The target is a PilZ domain-containing protein from Leptospira.

Target sequence: MESERRLPRISPGDFSEFEVHLDLEGITLFGKLGNISEEGLCFLGEDDLLSDEIESQVLGSIVWAKGTKRLFFEGTVMWTQNSKIKNVIYHIAGIQFLEKINLTDSMLARSLEIK

Starting minibinder sequence: PTEAEKKSEEVEELIEKLKDKLSEDDVKKLEEVLKLLKEIAGIGDDAEAFSEKMPRAMALLKEVAPKLSFKQIGVFNGFALYLRRRHPRRNQ

Predicted structure:
Amino acid sequence: MESERRLPRISPGDFSEFEVHLDLEGITLFGKLGNISEEGLCFLGEDDLLSDEIESQVLGSIVWAKGTKRLFFEGTVMWTQNSKIKNVIYHIAGIQFLEKINLTDSMLARSLEIK
Amino acid sequence: PTEAEKKSEEVEELIEKLKDKLSEDDVKKLEEVLKLLKEIAGIGDDAEAFSEKMPRAMALLKEVAPKLSFKQIGVFNGFALYLRRRHPRRNQ
């Protein structure tokens, strides 16, 4: 029997300087970055809208909250989960990038520390 | 009630709660977003009306979005996403 895959841990504070904007066929969803790797990210939304969007393709960007820098991506919603962490409910969506992306040095360093 | 009516009511309730927290101009923008979404709901699967009205609704929502929580934005987007799924796909 294949062992059940554990959902990745998120670290909401470690990426607080970033926002994630998802474009789902012209509708823009706003959220925070929960974790990131070269192959995907965890989107932290305030609602569970993406629970009906598993397998949907999204365009998106990771945006510096106080700047104009962006890291664009294209991906697929692979899974969603609602998790309660320190009495805060997070509506988490796992996005798999269609192609690996180049993380900034700061994103890479932070993603490695979450491990 | 229909799913469109349920979504519309959720947005209406949110706007009522926001009336004493936002400026009159911002409330007017959110009421216009709701009006546009209701118009889309009322036209069935008219793809031309969707492609005209939905971008206007989203632009207005974006103007107020900095003053809203992500959860509040999600109430509006929940209605918008429902309406999008009823309409034919757009490739323009």

Nothing here was measured experimentally; all structures and binding effects are computational predictions.

## Variant 1: R85M

Note on R85M: predicted binding went down. The substitution replaced a positive side chain on binder helix 4 with a nonpolar one. Neither design could be placed reliably on the target, so no contact explained the drop. The starting design remained the running best.

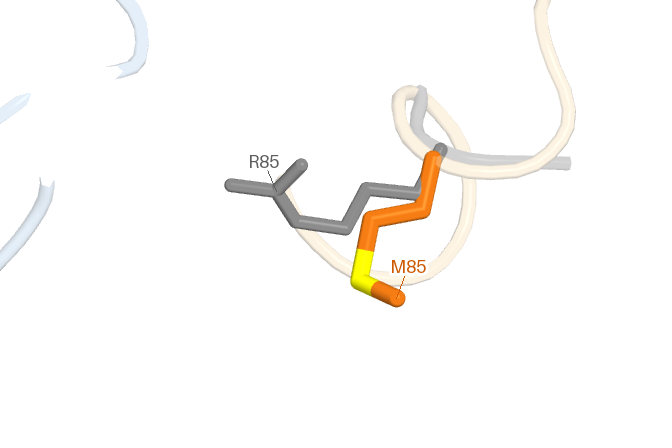
R85M, with the old binder laid onto the new pose and no target residue near enough to draw; close-ups show old side chains in gray, new ones in orange and target residues in blue. Throughout, dashed lines are the polar contacts of just the one model drawn; only those that persist from model to model count as bonds in the text.

## Variant 2: K71D/R85Y

For this binder, K71D/R85Y was predicted to hinder binding. Helix 4 exchanged two positive residues for an acid and an aromatic ring. The binding mode stayed uncertain, leaving no contacts to interpret, and the pair was dropped.

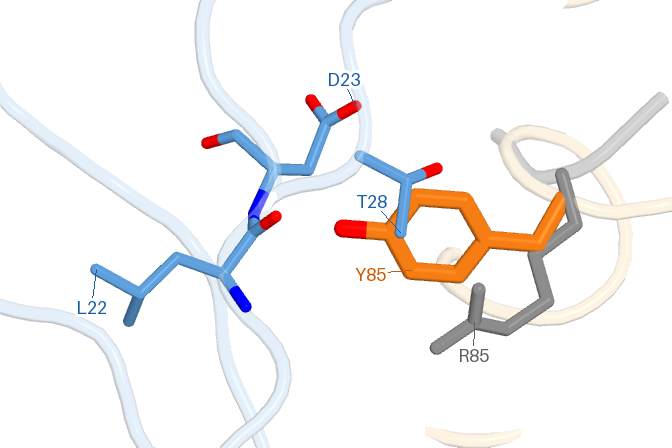
R85Y with target Leu22, Asp23 and Thr28, the old binder laid onto the new pose.

## Variant 3: A80P/R84E/R85G

As a result of A80P/R84E/R85G, computed affinity decreased. Proline and glycine both tend to destabilize helices, so helix 4 may have suffered, though there was no dependable complex to check this against. The starting design was kept.

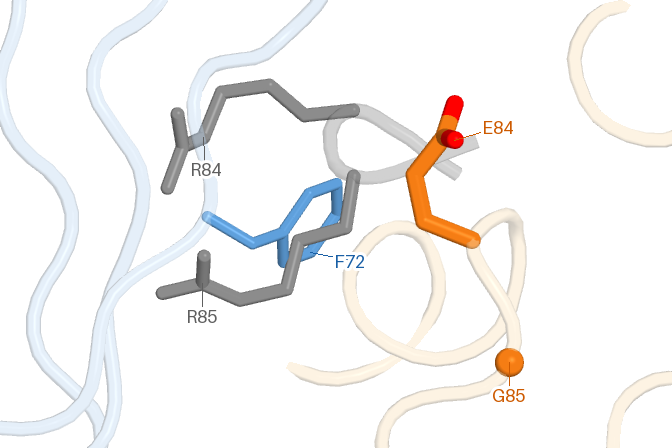
R84E and R85G with target Phe72, the old binder laid onto the new pose.

## Variant 4: K62I/K71H/I73M

With K62I/K71H/I73M, modelled binding went down. One substitution lay on binder helix 3 and two on helix 4. The binder still had no well-defined position on the target, and the three effects could not be separated. The running best was unchanged.

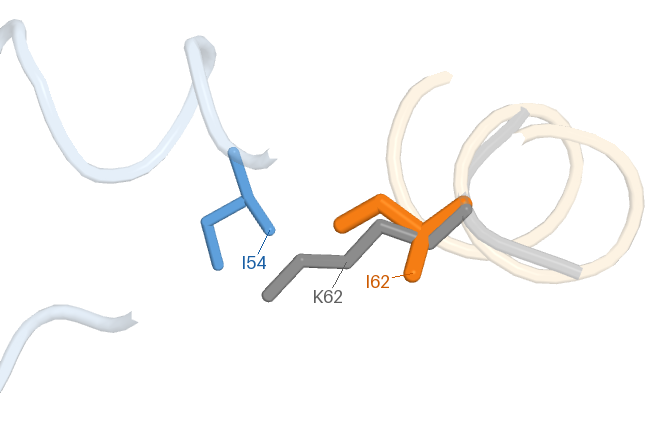
K62I with target Ile54, the old binder laid onto the new pose.

## Variant 5: K62M/L81K

K62M/L81K was predicted to help binding, and this variant became the running best. A well-defined interface now appeared. On binder helix 3, Met62 rested against target Thr28 and Phe30, strand residues whose methyl group and aromatic ring suit a nonpolar partner. On helix 4, Lys81 lay against target Leu49 and Glu53, hydrogen-bonded to the Leu49 backbone and formed salt bridges with Asp52 and Glu53. Both new side chains reached the target, so neither could be given sole credit.

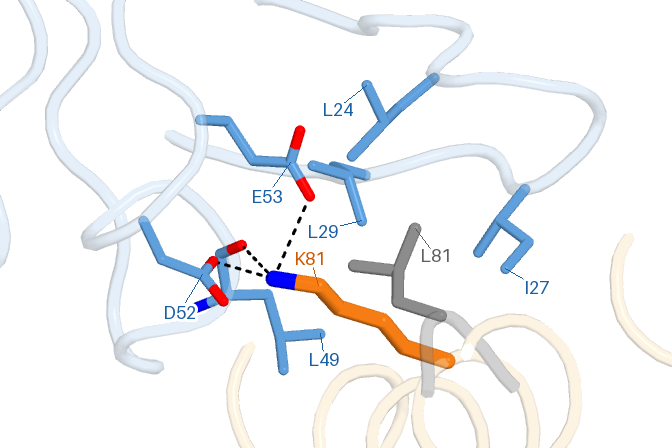
L81K with target Leu24, Ile27, Leu29, Leu49, Asp52 and Glu53.

## Variant 6: I73M/R84N/R85S

As a result of I73M/R84N/R85S, predicted affinity decreased sharply. In the running best, binder Ile73 had touched target Phe30, while binder Arg84 had lain along target Ile27 and paired with Glu25. Binder Arg85 had no consistent partner. The variant lost its defined placement and was discarded. Asparagine is short and neutral and could not have kept the salt bridge, which is one plausible cause among the three helix 4 changes.

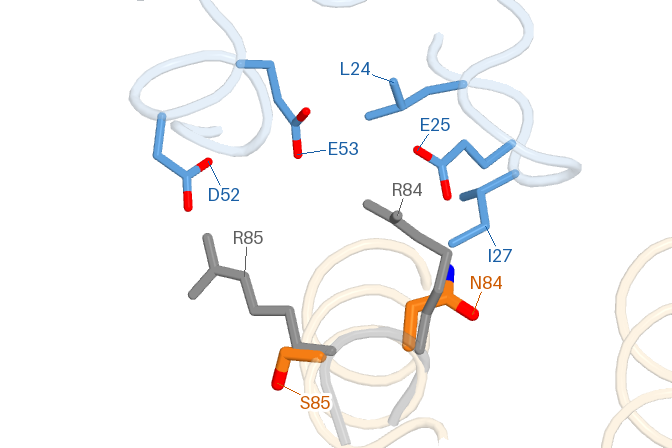
R84N and R85S with target Leu24, Glu25, Ile27, Asp52 and Glu53, the variant laid onto the earlier design's pose.

## Variant 7: M58Q/G78A/K81L

Note on M58Q/G78A/K81L: predicted binding went up by a large margin. On helix 3, Gln58 kept the contact that methionine had made with target Ile27 and added a hydrogen bond to the backbone of Thr28. On helix 4, Ala78 only grazed target Leu49, as glycine had, although alanine may have steadied the helix.

Binder position 81 returned to leucine, giving up the lysine's salt bridges and hydrogen bond to sit among target Leu24, Ile27, Leu29 and Leu49, a hydrophobic cluster well suited to it. Binder Arg85 took over the hydrogen bond to the Leu49 backbone, and binder Met54 gained a contact with target Ile27. Leu81 alone had not been enough in the starting design, so the gain was best assigned to the combination. This variant, still carrying Met62, became the running best.

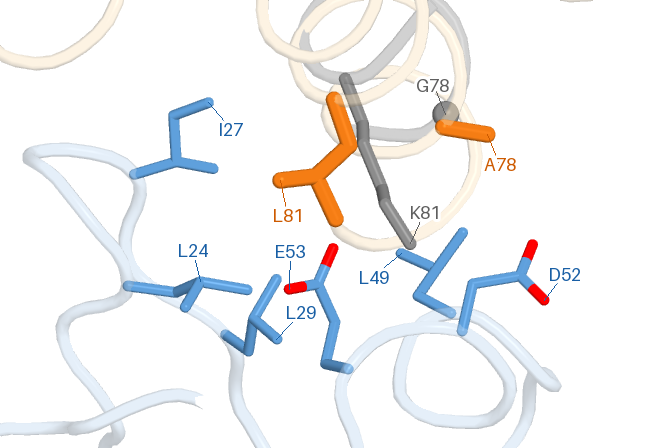
K81L and G78A with target Leu24, Ile27, Leu29, Leu49, Asp52 and Glu53.

## Variant 8: Q58E/F70I/R85H

For this binder, Q58E/F70I/R85H greatly hindered modelled binding, and no reliable complex remained. Binder Phe70, on helix 4, had spanned target Glu19, Phe30, Gly31, Lys32 and Glu46, a surface that isoleucine would struggle to cover. Binder Arg85 had formed salt bridges with target Asp52 and Glu53, for which a mostly neutral histidine is poorly equipped. Binder Glu58 also lacked glutamine's side-chain hydrogen bond donor. Any of these could have mattered, and variant 7 remained the running best.

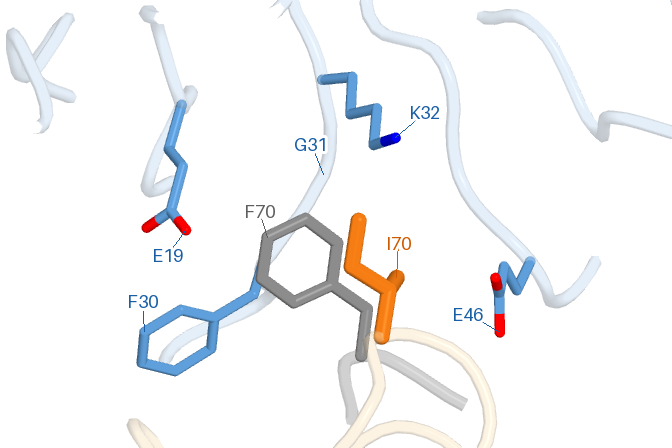
F70I with target Glu19, Phe30, Gly31, Lys32 and Glu46.

## Variant 9: G74Y

As a result of G74Y, computed affinity decreased steeply. Gly74, on binder helix 4, had only brushed target loop residues Asp47 and Leu49. Tyrosine reached target Gly45, Glu46, Asp47 and Leu49 and hydrogen-bonded to the Phe30 backbone, but binder Leu81 lost its contact with target Leu24. The bulky ring may have wedged the helix away from the hydrophobic cluster, so that added local contacts came at the expense of the overall fit. Glycine was retained.

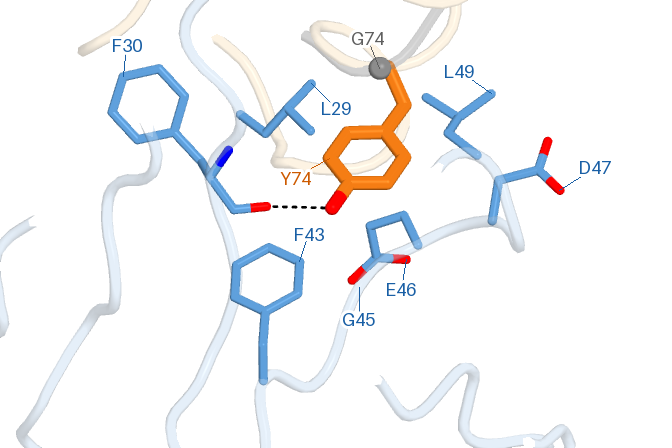
G74Y with target Leu29, Phe30, Phe43, Gly45, Glu46, Asp47 and Leu49.

## Variant 10: M62Q/A78W

With M62Q/A78W, predicted binding went far down. Binder Gln62 hydrogen-bonded to target Thr28 but gave up methionine's packing against Thr28 and Phe30. Binder Trp78 pressed against target Asp48 and Leu49, where alanine had made little contact. Once again, binder Leu81 parted from target Leu24. The resemblance to G74Y suggested crowding along helix 4, although the lost nonpolar contact at position 62 could also have been responsible. Neither substitution was kept.

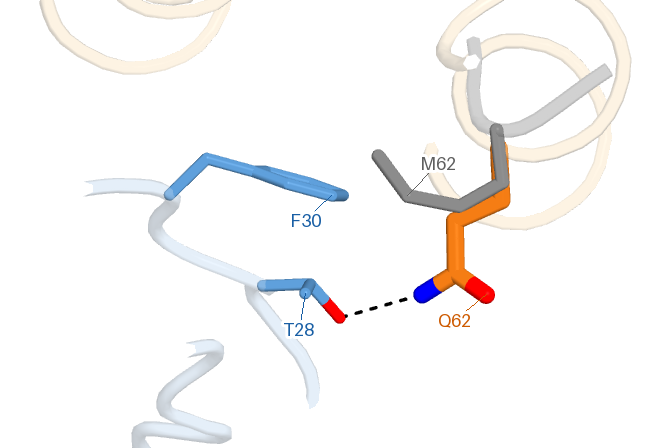
M62Q with target Thr28 and Phe30.

## Variant 11: Q58S/A78L

Q58S/A78L was predicted to hinder binding severely, and the binder's placement became uncertain. Serine was probably too short to reproduce the contacts of binder Gln58 with target Ile27 and the Thr28 backbone. Leucine at binder position 78, like tryptophan before it, added bulk beside target Leu49. The two effects were not isolated, and the pair was set aside.

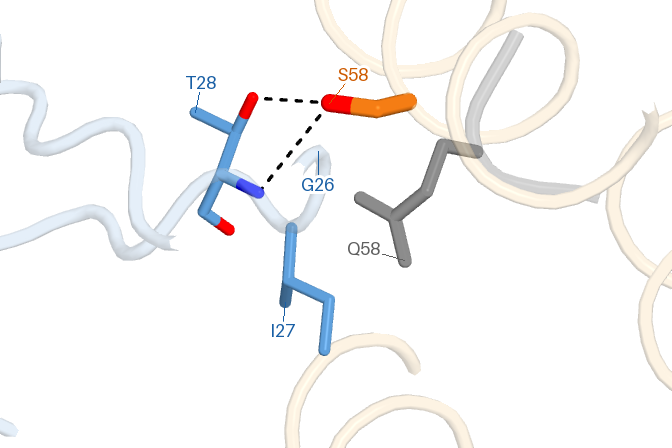
Q58S with target Gly26, Ile27 and Thr28.

## Variant 12: N77F

As a result of N77F, expected affinity decreased greatly. Asn77, on binder helix 4, had fitted against target Ile27 and Leu29 while hydrogen-bonding to the backbone of Thr28 between them. With phenylalanine, no trustworthy complex emerged. Despite its hydrophobic neighbors, this position seemed to need a compact polar group to satisfy the strand's backbone; the ring could not make that bond and may also have been too large. Asparagine stayed.

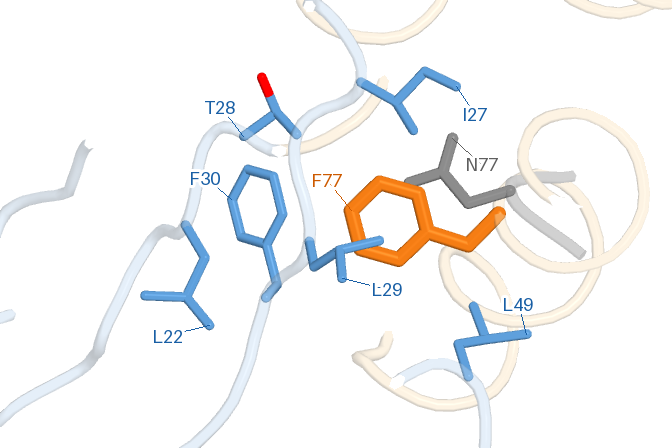
N77F with target Leu22, Ile27, Thr28, Leu29, Phe30 and Leu49, the variant laid onto the earlier design's pose.

## Variant 13: G74K/A78K/R85K

Note on G74K/A78K/R85K: modelled binding went down sharply, and the interface was no longer defined. Lysines might seem a good match for target Asp47, Asp52 and Glu53. However, two replaced very small binder residues facing target Leu49, where room appeared limited. The third kept the charge of binder Arg85 but may not have reproduced its salt bridges and backbone hydrogen bond. The variant was not carried forward.

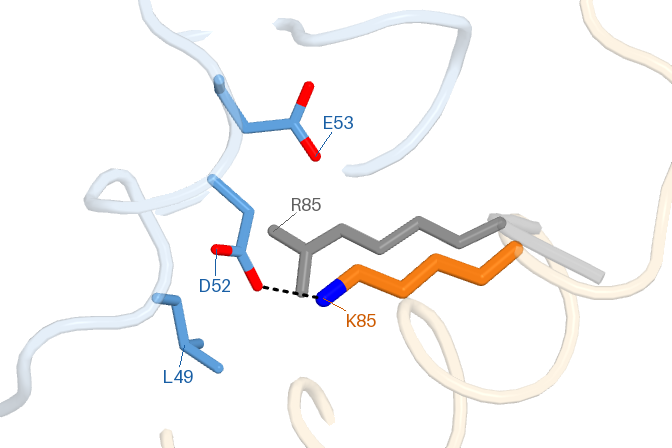
R85K with target Leu49, Asp52 and Glu53.

## Variant 14: K71S/I73S

For this binder, K71S/I73S strongly hindered predicted binding and left the binding mode unresolved. Binder Lys71 had made a backbone hydrogen bond to target Glu46, and binder Ile73 had leaned on target Phe30. Serine could in principle keep a backbone bond but offers little nonpolar surface, making lost packing a plausible, unproven explanation. Variant 7 stayed the running best.

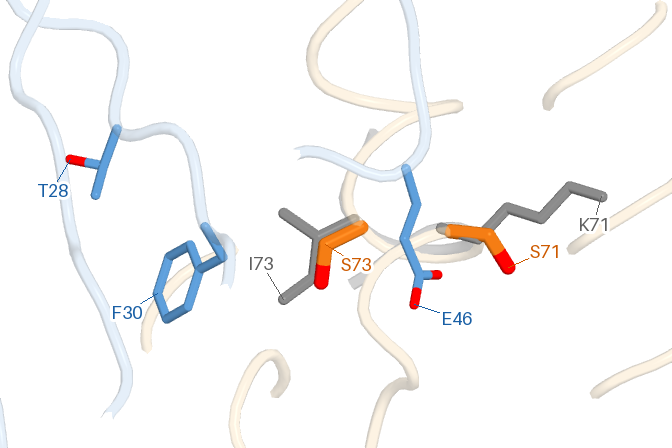
I73S and K71S with target Thr28, Phe30 and Glu46, the variant laid onto the earlier design's pose.

## Variant 15: E9K/F70L

As a result of E9K/F70L, computed affinity decreased by a wide margin. Position 9, on binder helix 1, had no lasting target contact before or after. Binder Leu70 still met target Phe30, Gly31 and Lys32 but no longer reached Glu19 or Glu46. Binder Ala65 gained a contact with target Phe30, while binder Asn77 and Leu81 lost theirs with target Ile27 and Leu24, respectively. Removing the aromatic ring was the likelier cause, though an indirect effect of the charge reversal could not be excluded. Both substitutions were dropped.

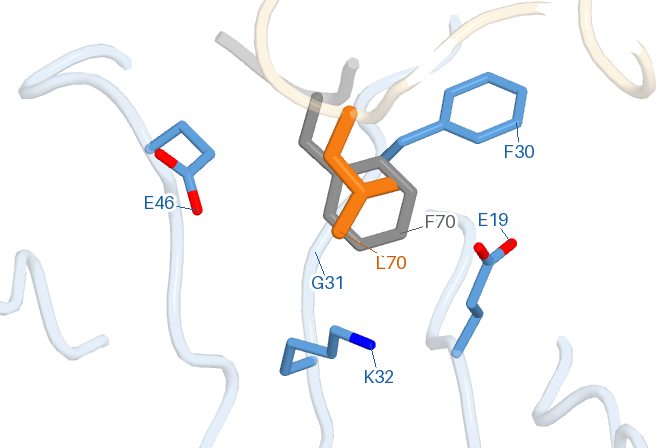
F70L with target Glu19, Phe30, Gly31, Lys32 and Glu46.

## Variant 16: M62I

With M62I, predicted binding went up, giving a new running best. Isoleucine met the same target residues as methionine, Thr28 and Phe30. Binder Ala65 came into contact with target Phe30, while binder Met54 left target Ile27 and binder Arg85 lost its salt bridge to target Asp52. These mixed changes did not clearly explain the gain, but the stiffer, branched side chain may have seated helix 3 more snugly. Ile62 had also appeared in variant 4, where the different background and accompanying substitutions may have masked any benefit.

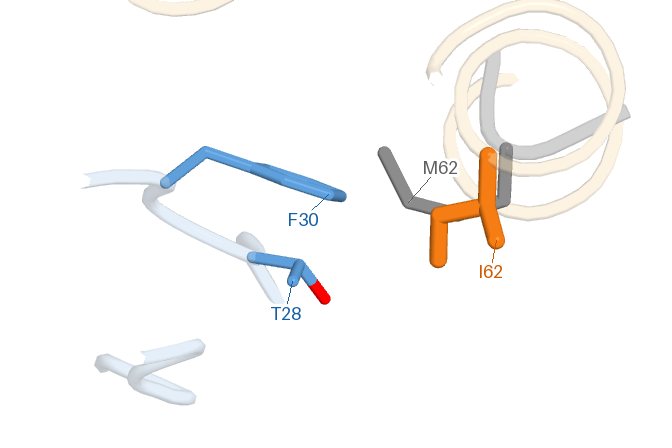
M62I with target Thr28 and Phe30.

## The overall best and what the predictions favor

Variant 16 was the overall best. It differed from the start by M58Q/K62I/G78A and was predicted to bind far better, through a confidently modelled interface.

Final sequence: PTEAEKKSEEVEELIEKLKDKLSEDDVKKLEEVLKLLKEIAGIGDDAEAFSEKMPRAQALLIEVAPKLSFKQIGVFNAFALYLRRRHPRRNQ

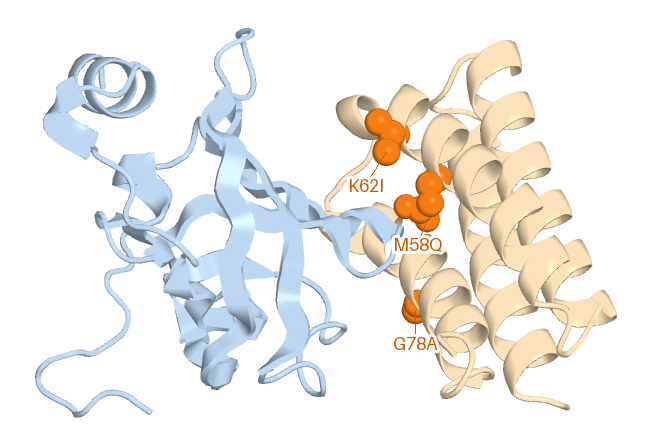
The whole final complex, with the target in pale blue, the binder in pale orange and the side chains that differ from the start as orange spheres.

The predictions favored a binder that laid helices 3 and 4 over the target strand running from Ile27 to Lys32. Around target Phe30, they favored nonpolar binder side chains: a broad aromatic ring at 70, isoleucine at 73, alanine at 65, and isoleucine over methionine at 62. Around target Ile27, binder Leu81 filled the hydrophobic cluster with Ala80 alongside, while the amides Gln58 and Asn77 hydrogen-bonded to the target's Thr28 backbone. At the edge, binder Arg84 and Arg85 supplied long, positive partners for target Glu25 and Glu53.

The predictions disfavored bulk at binder positions 74 and 77, and probably at 78, as well as replacing the Phe70 ring, Ile73, Gln58 or either arginine. Only positions 62, 74, 77 and 85 were changed singly, so the other preferences rested on contacts and combined substitutions. Overall, the favored design covered the strand's hydrophobic side chains, satisfied its backbone with amides and kept small residues opposite the target's Asp47 and Leu49.